Nanobody variants against a Flavobacterium NlpE N-terminal domain-containing protein

Target, the NlpE N-terminal domain-containing protein: MKKLLLIPVLLTMSFCDTANPNKSNMTTIINSECPSDGKCTIQLLKNKSMDKKIDGIGKLFYQLVDSDNKSVIIYEYNRNTEEGLQDGQHKEEIVFEIDNGVFDLKLKDAQLENVKMLFGRHCFCRGQAGFFAVSKGTLNLSQKESHVTFGLDFKVDEVPQLYTKVNATVVK

Starting nanobody, numbered sequentially along the chain: QVQLQESGGGLVQAGGSLRLSCAASGSTFTDKPVTWYRQAPGKQREWVATMLNEDFIFYASSVEGRFTLSRDNAKNTVYLQMNSLKPEDTAVYYCNLIADYGQYWGQGTQVTVSS

Co-folded model of the target and the binder:
Amino acid sequence: MKKLLLIPVLLTMSFCDTANPNKSNMTTIINSECPSDGKCTIQLLKNKSMDKKIDGIGKLFYQLVDSDNKSVIIYEYNRNTEEGLQDGQHKEEIVFEIDNGVFDLKLKDAQLENVKMLFGRHCFCRGQAGFFAVSKGTLNLSQKESHVTFGLDFKVDEVPQLYTKVNATVVK
Amino acid sequence: QVQLQESGGGLVQAGGSLRLSCAASGSTFTDKPVTWYRQAPGKQREWVATMLNEDFIFYASSVEGRFTLSRDNAKNTVYLQMNSLKPEDTAVYYCNLIADYGQYWGQGTQVTVSS
């Protein structure tokens, strides 16, 4: 009971809205528009790196591996599914890695390979699914101790896209 | 500490223009993301535009081509130029600054677009 009083004081300090009403904690937010028939999510995986691979039939994919100095950002669109409908599932993802020590990053077109950027399209869509390297667009990223804010314009010529822009802040 | 003050809101006819300002004290806009949001009565807050830096600016599709986000570092001020205004742009507009360990908000400025 004696230590619980200090804990509520720390909680009131963490929501000390009266002391600084104009300040709030960083939260993960997706500013860019998400297709209305689905949901968009973003996450940052600390101390992970991407290992890009080719499978036995020549298809690109990736695996996450542990890393002391990199993190991976995954943005996903997932279509809302109705029960009883076959072939309604549709997922589109953007994945890339960043060095934990980079404060500012500007990459254009072929430079997007520097962060191993992939677009993943997962659907029942006959030859229009898989992972594709992203080599057209612009990434602009600011990394702080507690969060990453970035904007991405991108294009993948190989398959359709439901979105071409991502703007988000993601908490570490 | 850090304070943001929006100004430049008001009443304007559809098709008109306004320029909103966000002035900062206690911090600078240099190298920090700045975002404008808006909120109409009874609606959730809506993203309008983000300036990641002077060279990289994102707009919501509903305002792209009509709104322009810029900054004046000498005045420590960010501007939202709003052209071809529509009644749907009626809202309170909020400036947001992302700093190292938190984010800061202004009090908002009302924009009302009449038919």

Nothing was tested at the bench: all structures and effects on binding are model predictions.

1. Changing binder glycine 102 to threonine, in CDR3, gave a better predicted binder than the starting design. Glycine had only grazed the target's Lys23, Ser24 and Met26, whereas threonine rested against Lys23. The nanobody also shifted, pairing the backbone of its Tyr101 with that of target Met26 while giving up some CDR2 packing, so the benefit may not have been purely local. This variant became the reference.

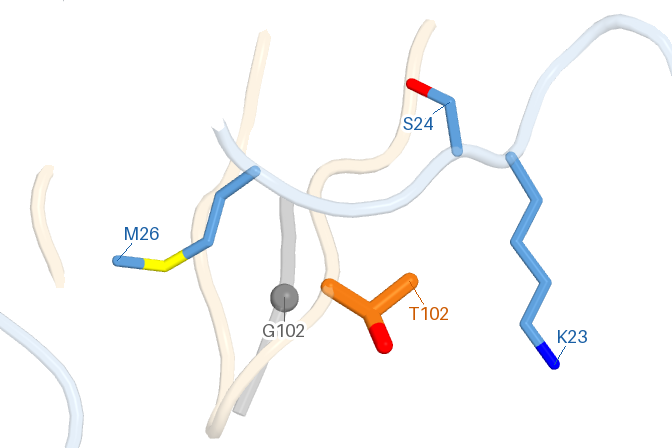
Glycine 102 to threonine beside target Lys23, Ser24 and Met26, with the old side chain gray, the new one orange and target residues blue. These views use one predicted model apiece and draw its polar contacts as dashes; the text follows the consensus of the predictions, so the two can differ.

2. Binder glutamine 103 to tyrosine, also in CDR3, was predicted to weaken binding. Tyrosine kept the backbone pairing with target Ser24 and reached the loop at Thr27 and Ile29, but gave up glutamine's side-chain hydrogen bonds to Ser24 and Asn25. Elsewhere, binder Thr50 lost its bond to target Asn167. The new loop contacts apparently did not cover these losses in this setting, and the change was dropped.

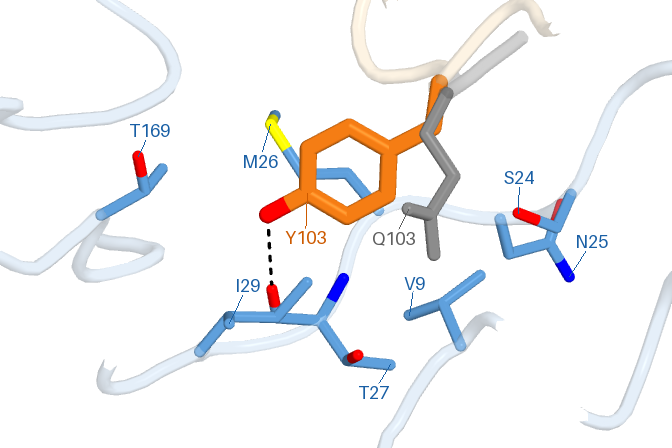
Glutamine 103 to tyrosine, with target Ser24, Asn25, Met26, Thr27 and Ile29.

3. Changing binder tyrosine 104 to isoleucine brought a predicted loss. Both side chains lay against target Lys23, although the neighboring binder Gln103 lost a hydrogen bond to Ser24. A flat ring may suit the long hydrocarbon stem of lysine better than a branched chain does. The reference kept Tyr104.

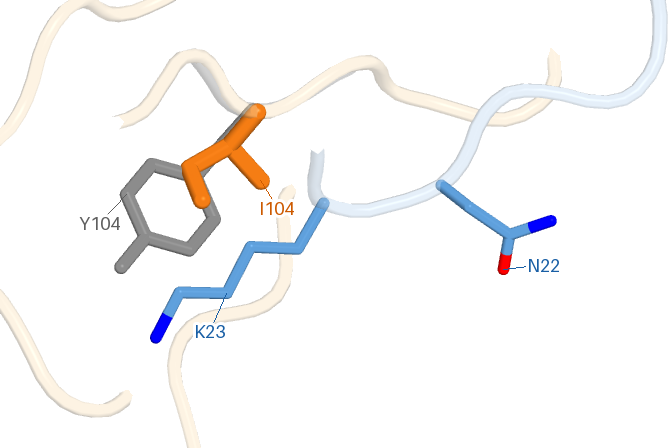
Tyrosine 104 to isoleucine, near target Asn22 and Lys23.

4. Binder phenylalanine 58 to asparagine, in CDR2, together with glutamine 103 to tyrosine, was predicted to stabilize the complex. Phe58 had covered a largely polar patch of the target's strands, and asparagine instead hydrogen-bonded to Asp153 and Asn167 there. Tyr103 again reached target Thr27 and Ile29, and the pose shifted. Since Tyr103 alone had been unfavorable, the comparison points to Asn58 as the helpful change, at least alongside Tyr103. Both entered the reference.

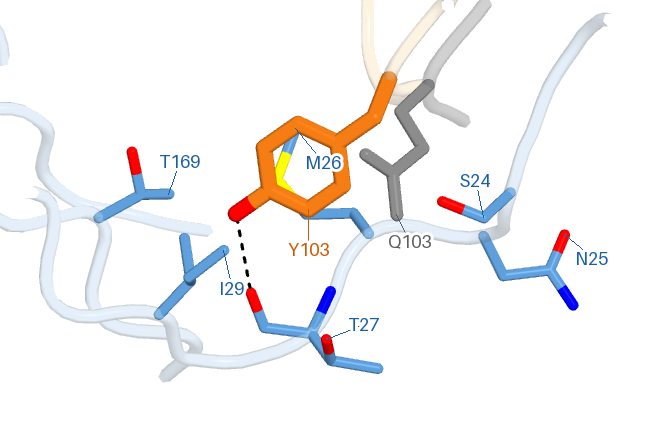
Glutamine 103 to tyrosine, with target Ser24, Met26, Thr27, Ile29 and Thr169.

5. With binder asparagine 58 changed to isoleucine and isoleucine 98 to leucine, the nanobody was a far poorer predicted binder. The model could not place it reliably, so the new contacts are unknown. An isoleucine side chain cannot form Asn58's hydrogen bonds to target Asp153 and Asn167, a plausible cause, while Ile98 in CDR3 had made only marginal contact. The changes were not separated, and neither was kept.

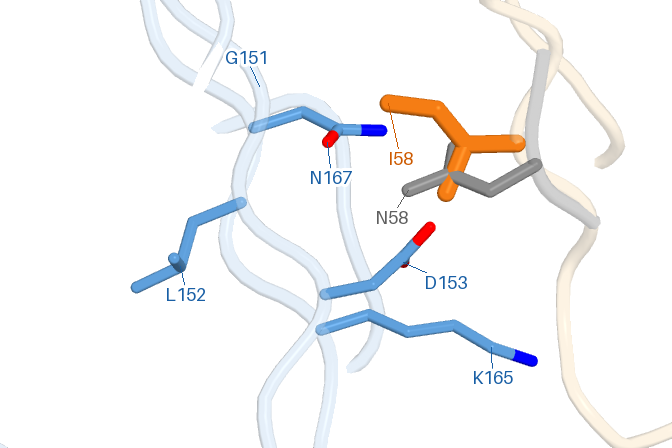
Asparagine 58 to isoleucine, laid onto the earlier design's pose, near target Asp153, Lys165 and Asn167.

6. A predicted gain followed from changing binder threonine 50 to phenylalanine in CDR2. Threonine had scarcely reached target Asn31 and Asn167, whereas the ring lay against Thr149, Phe150 and Asn167. Nearby, binder Leu52 traded its contact with target Phe150 for Leu141 and Thr149. The larger hydrophobic side chain probably filled spare room over the strands. This variant became the reference.

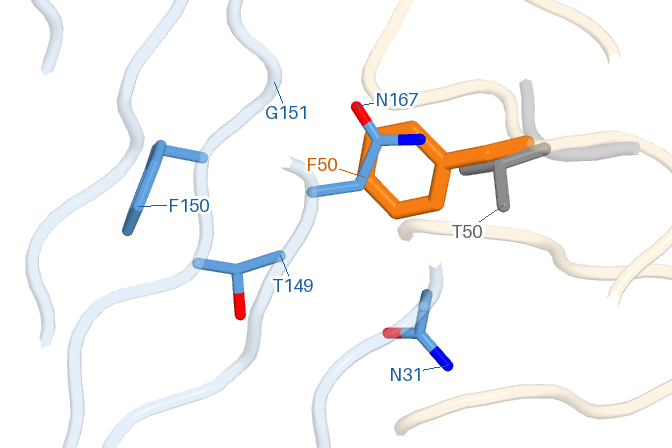
Threonine 50 to phenylalanine, with target Asn31, Thr149, Phe150 and Asn167.

7. Binder threonine 35 to aspartate, in CDR1, combined with tyrosine 101 to phenylalanine, was predicted to bind much more weakly. Aspartate replaced packing against target Asn31 with a hydrogen bond, while Phe101 kept tyrosine's contacts with Met26 and Ser146. The contacts do not explain so large a drop. Partly burying a charge at position 35 may have been costly, but that change was not tried alone. Both were discarded.

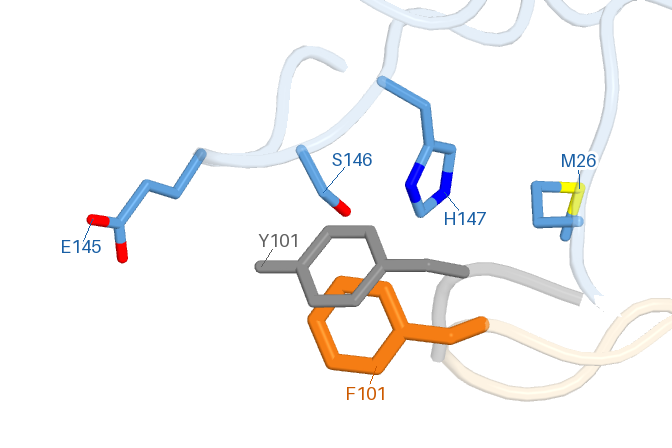
Tyrosine 101 to phenylalanine, near target Met26, Glu145, Ser146 and His147.

8. Changing binder phenylalanine 56 to tryptophan, in CDR2, made a poorer predicted binder. Tryptophan covered the same target surface of Thr138, Asn140, Gly151, Leu152 and Asp153, and added a hydrogen bond to Asn167. However, binder Asn58 lost its bond to target Asp153, and binder Phe50 lost contact with Phe150. The bulkier ring may have displaced its neighbors, and Phe56 stayed.

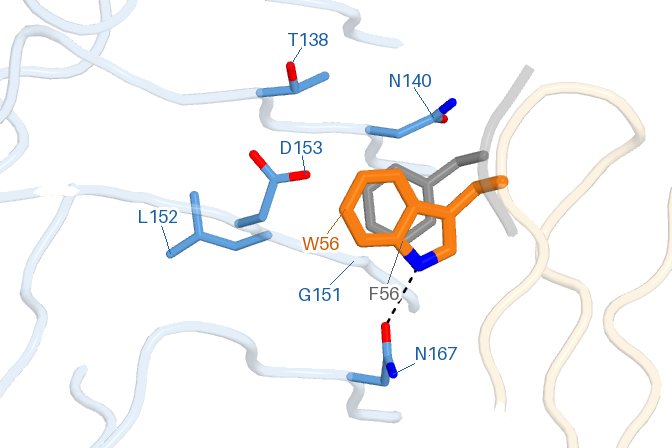
Phenylalanine 56 to tryptophan, with target Thr138, Asn140, Gly151, Asp153 and Asn167.

9. Binder tyrosine 101 to arginine left predicted binding about the same. Arginine preserved the backbone hydrogen bond with target Met26 and the packing on Ser146, and formed no salt bridge with nearby Glu145. The backbone seemed to matter more here than the side chain. The reference was unchanged.

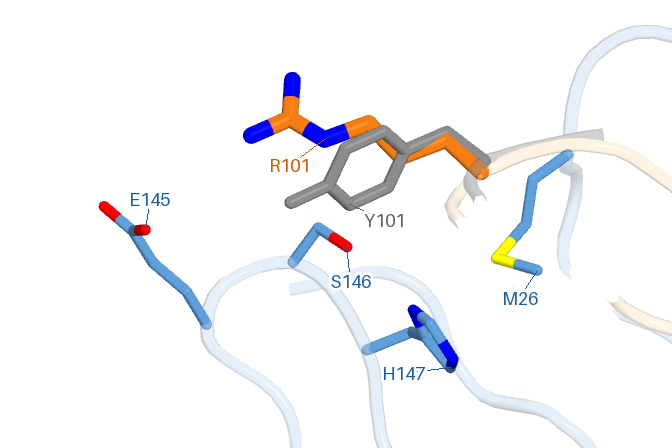
Tyrosine 101 to arginine, near target Met26, Glu145 and Ser146.

10. Changing binder asparagine 58 to tryptophan and threonine 102 to tyrosine produced a large predicted loss. Trp58 spread over target Gly151, Lys165, Val166 and Asn167 but lacked asparagine's hydrogen bonds, and binder Phe50 slipped off target Phe150. Tyr102 extended its packing from target Lys23 to Ser24 and Asn25. The extra contact evidently did not compensate, though the loss cannot be assigned to either change. Neither was retained.

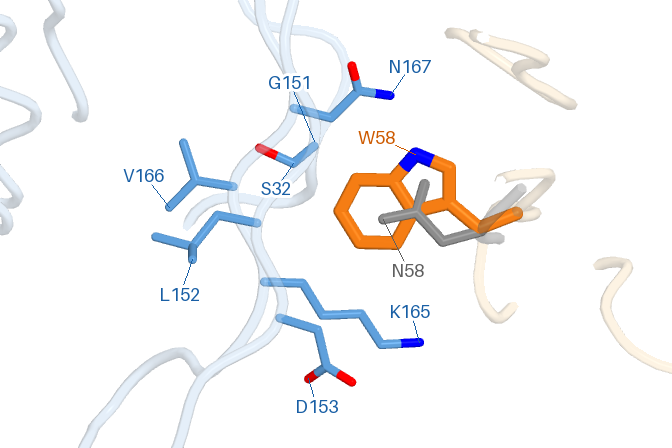
Asparagine 58 to tryptophan, with target Gly151, Asp153, Lys165, Val166 and Asn167.

11. Binder tyrosine 101 to leucine made no appreciable difference to predicted binding. The side chain now leaned on target Met26 instead of Ser146, and the backbone bond to Met26 survived. Tolerance of both leucine and arginine suggested a permissive position. The reference kept its tyrosine.

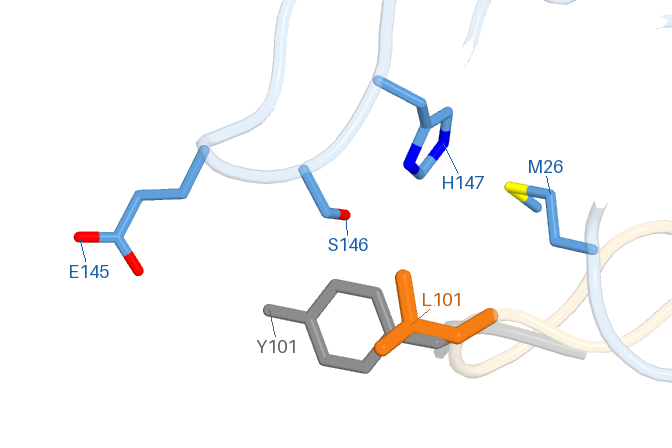
Tyrosine 101 to leucine, near target Met26, Ser146 and His147.

12. Binder phenylalanine 50 to leucine, paired with tyrosine 103 to leucine, was predicted to destabilize the complex severely. Leu50 still touched target Asn167 but no longer Thr149 or Phe150. Leu103 held the backbone pairing with target Ser24 and the contact with Ile29, but lost Met26, Thr27 and Thr169. Both sites probably became underfilled, with each one's share of the loss unknown. The reference kept both rings.

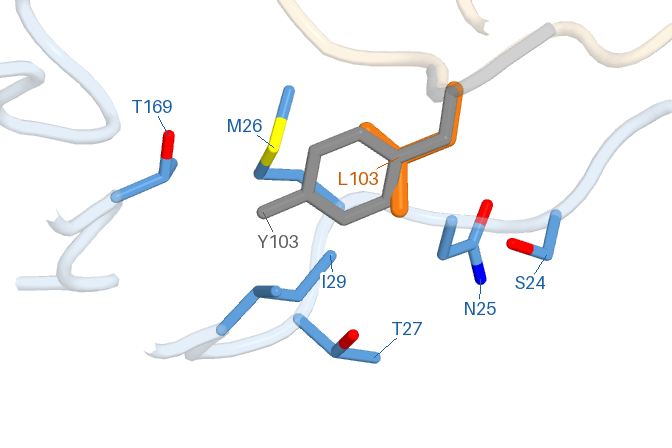
Tyrosine 103 to leucine, with target Ser24, Met26, Thr27, Ile29 and Thr169.

13. Changing binder tyrosine 59 to arginine, in CDR2, and tyrosine 103 to phenylalanine gave a poorer predicted binder. Position 59 kept its backbone hydrogen bond to target Lys165. Phe103 packed as tyrosine had, but lacked the hydroxyl that bonded to the backbone of target Thr27. Binder Trp47 also lost its bond to the backbone of target Asn31. The missing hydroxyl is a reasonable explanation, though Arg59 may have contributed. Neither change was adopted.

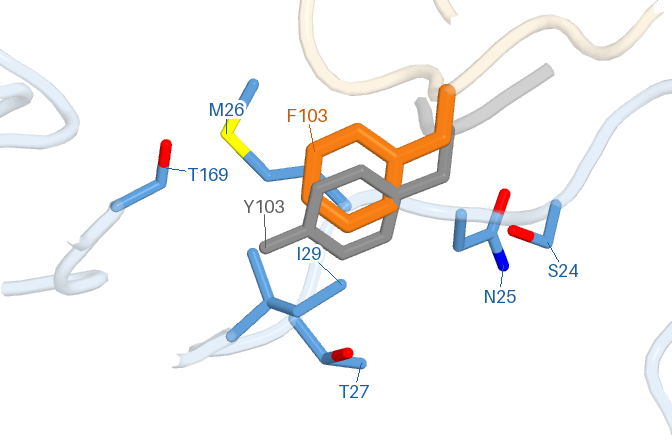
Tyrosine 103 to phenylalanine, with target Met26, Thr27, Ile29 and Thr169.

14. Predicted binding was essentially unchanged by binder asparagine 53 to glutamine, in CDR2. The longer amide still bonded to target Asn140, added hydrogen bonds to Asp104 and the Leu141 backbone, and touched Lys106. These additions may have been offset by the cost of shedding water and fixing a more flexible side chain. Asn53 remained in the reference.

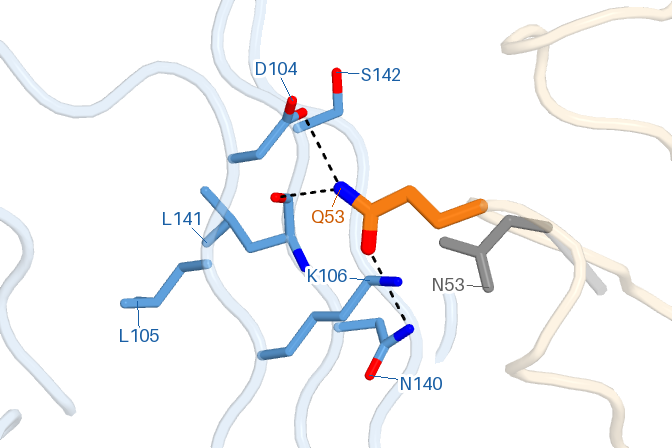
Asparagine 53 to glutamine, with target Asp104, Lys106, Asn140 and Leu141.

15. Binder isoleucine 98 to histidine was neutral for predicted binding. Isoleucine had sat loosely near target Met26, His147, Thr149 and Thr169, while histidine made firmer contact with Thr169. Meanwhile, binder Thr35 and Trp47 lost some of their hold on the target loop at Asn31 and Glu33, perhaps canceling any benefit. The change was not carried forward.

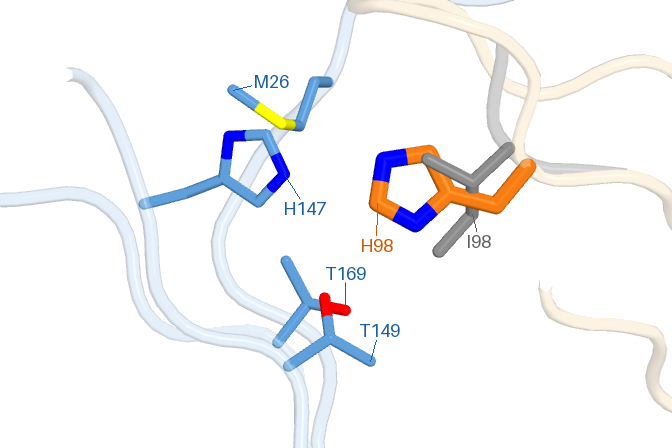
Isoleucine 98 to histidine, near target Met26, His147, Thr149 and Thr169.

16. After binder phenylalanine 56 was changed to leucine, the nanobody was predicted to bind far more weakly. Leucine reached only target Asn140 and Gly151, giving up Thr138, Leu152 and Asp153, and binder Phe50 again lost target Phe150. Glycine leaves an open surface on a strand, which a flat ring can cover well and leucine was probably too small to span. Phe56 was retained.

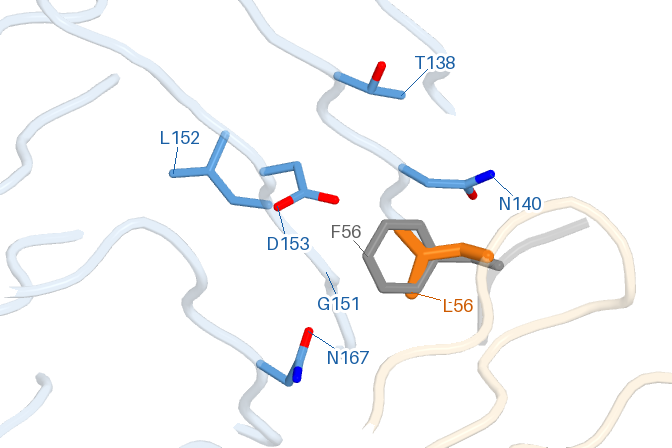
Phenylalanine 56 to leucine, with target Thr138, Asn140, Gly151, Leu152 and Asp153.

17. Binder asparagine 58 to aspartate, along with tyrosine 101 to methionine, resulted in a predicted loss. Asp58 kept the hydrogen bond to target Asn167 and gained a salt bridge with Lys165, but placed its negative charge close to Asp153, formerly a bonding partner. Met101 reproduced tyrosine's contacts. Given the tolerance seen at position 101, repulsion at 58 is the likelier cause, although it was not isolated. The reference stood.

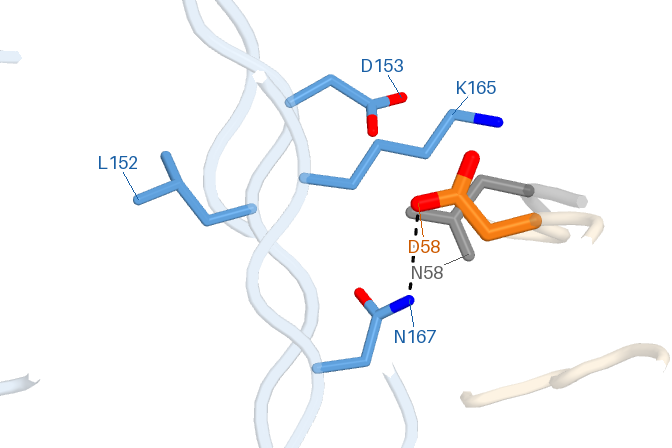
Asparagine 58 to aspartate, with target Asp153, Lys165 and Asn167.

18. Changing binder phenylalanine 56 to lysine and tyrosine 104 to serine was predicted to destabilize the complex. Lysine spanned much the same target surface as the ring, bonding to Thr138 and forming a salt bridge with Asp153. However, binder Asn58 lost its own bond to Asp153, and binder Asn53 lost target Asn140. Ser104 hardly reached target Lys23. Either the disturbed CDR2 bonds or the lost packing could account for the result, and neither change was kept.

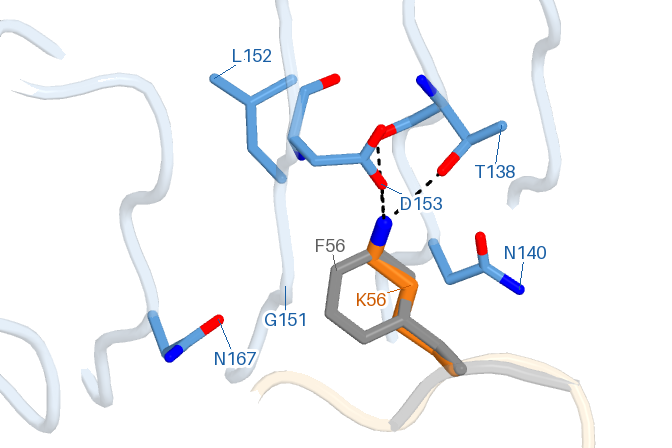
Phenylalanine 56 to lysine, with target Thr138, Asn140, Gly151 and Asp153.

The best design overall was variant 6, which carried threonine 50 to phenylalanine, phenylalanine 58 to asparagine, glycine 102 to threonine and glutamine 103 to tyrosine. It was a far better predicted binder than the starting design, and its interface was modeled with confidence.

Final sequence: QVQLQESGGGLVQAGGSLRLSCAASGSTFTDKPVTWYRQAPGKQREWVAFMLNEDFINYASSVEGRFTLSRDNAKNTVYLQMNSLKPEDTAVYYCNLIADYTYYWGQGTQVTVSS

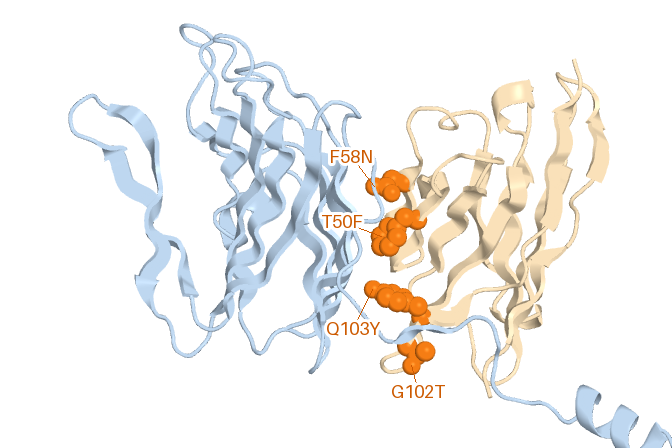
The whole final complex, with the target pale blue, the binder pale orange and the side chains that differ from the start as orange spheres.

The predictions favored a CDR2 that fitted the target's strands in both size and polarity. Phenylalanine suited binder position 50, over target Thr149 and Phe150, and position 56, over Gly151 and its neighbors, where leucine appeared too small and tryptophan too large. At position 58 they favored a small, neutral amide bonding to target Asp153 and Asn167.

In CDR3, the favored designs paired their backbone with target Ser24 and Met26 and placed binder Thr102 and Tyr104 against target Lys23. Tyr103 supplied a ring and a hydroxyl to the loop around target Thr27, but appeared in an improved design only alongside Asn58. Positions 53, 98 and 101 tolerated the single changes tried, without predicted gain. Framework residues Tyr37, Trp47, Ser61 and Glu64 also contacted the target, at the Asn31 to Glu33 loop and Lys165, but were never varied.

The predictions argued against shrinking the rings at binder positions 50, 56, 103 and 104, putting a hydrophobic or acidic residue at 58, or introducing aspartate at 35, though much of this evidence came from paired changes. An added hydrogen bond or salt bridge did not by itself bring a predicted gain, particularly when neighboring contacts were lost.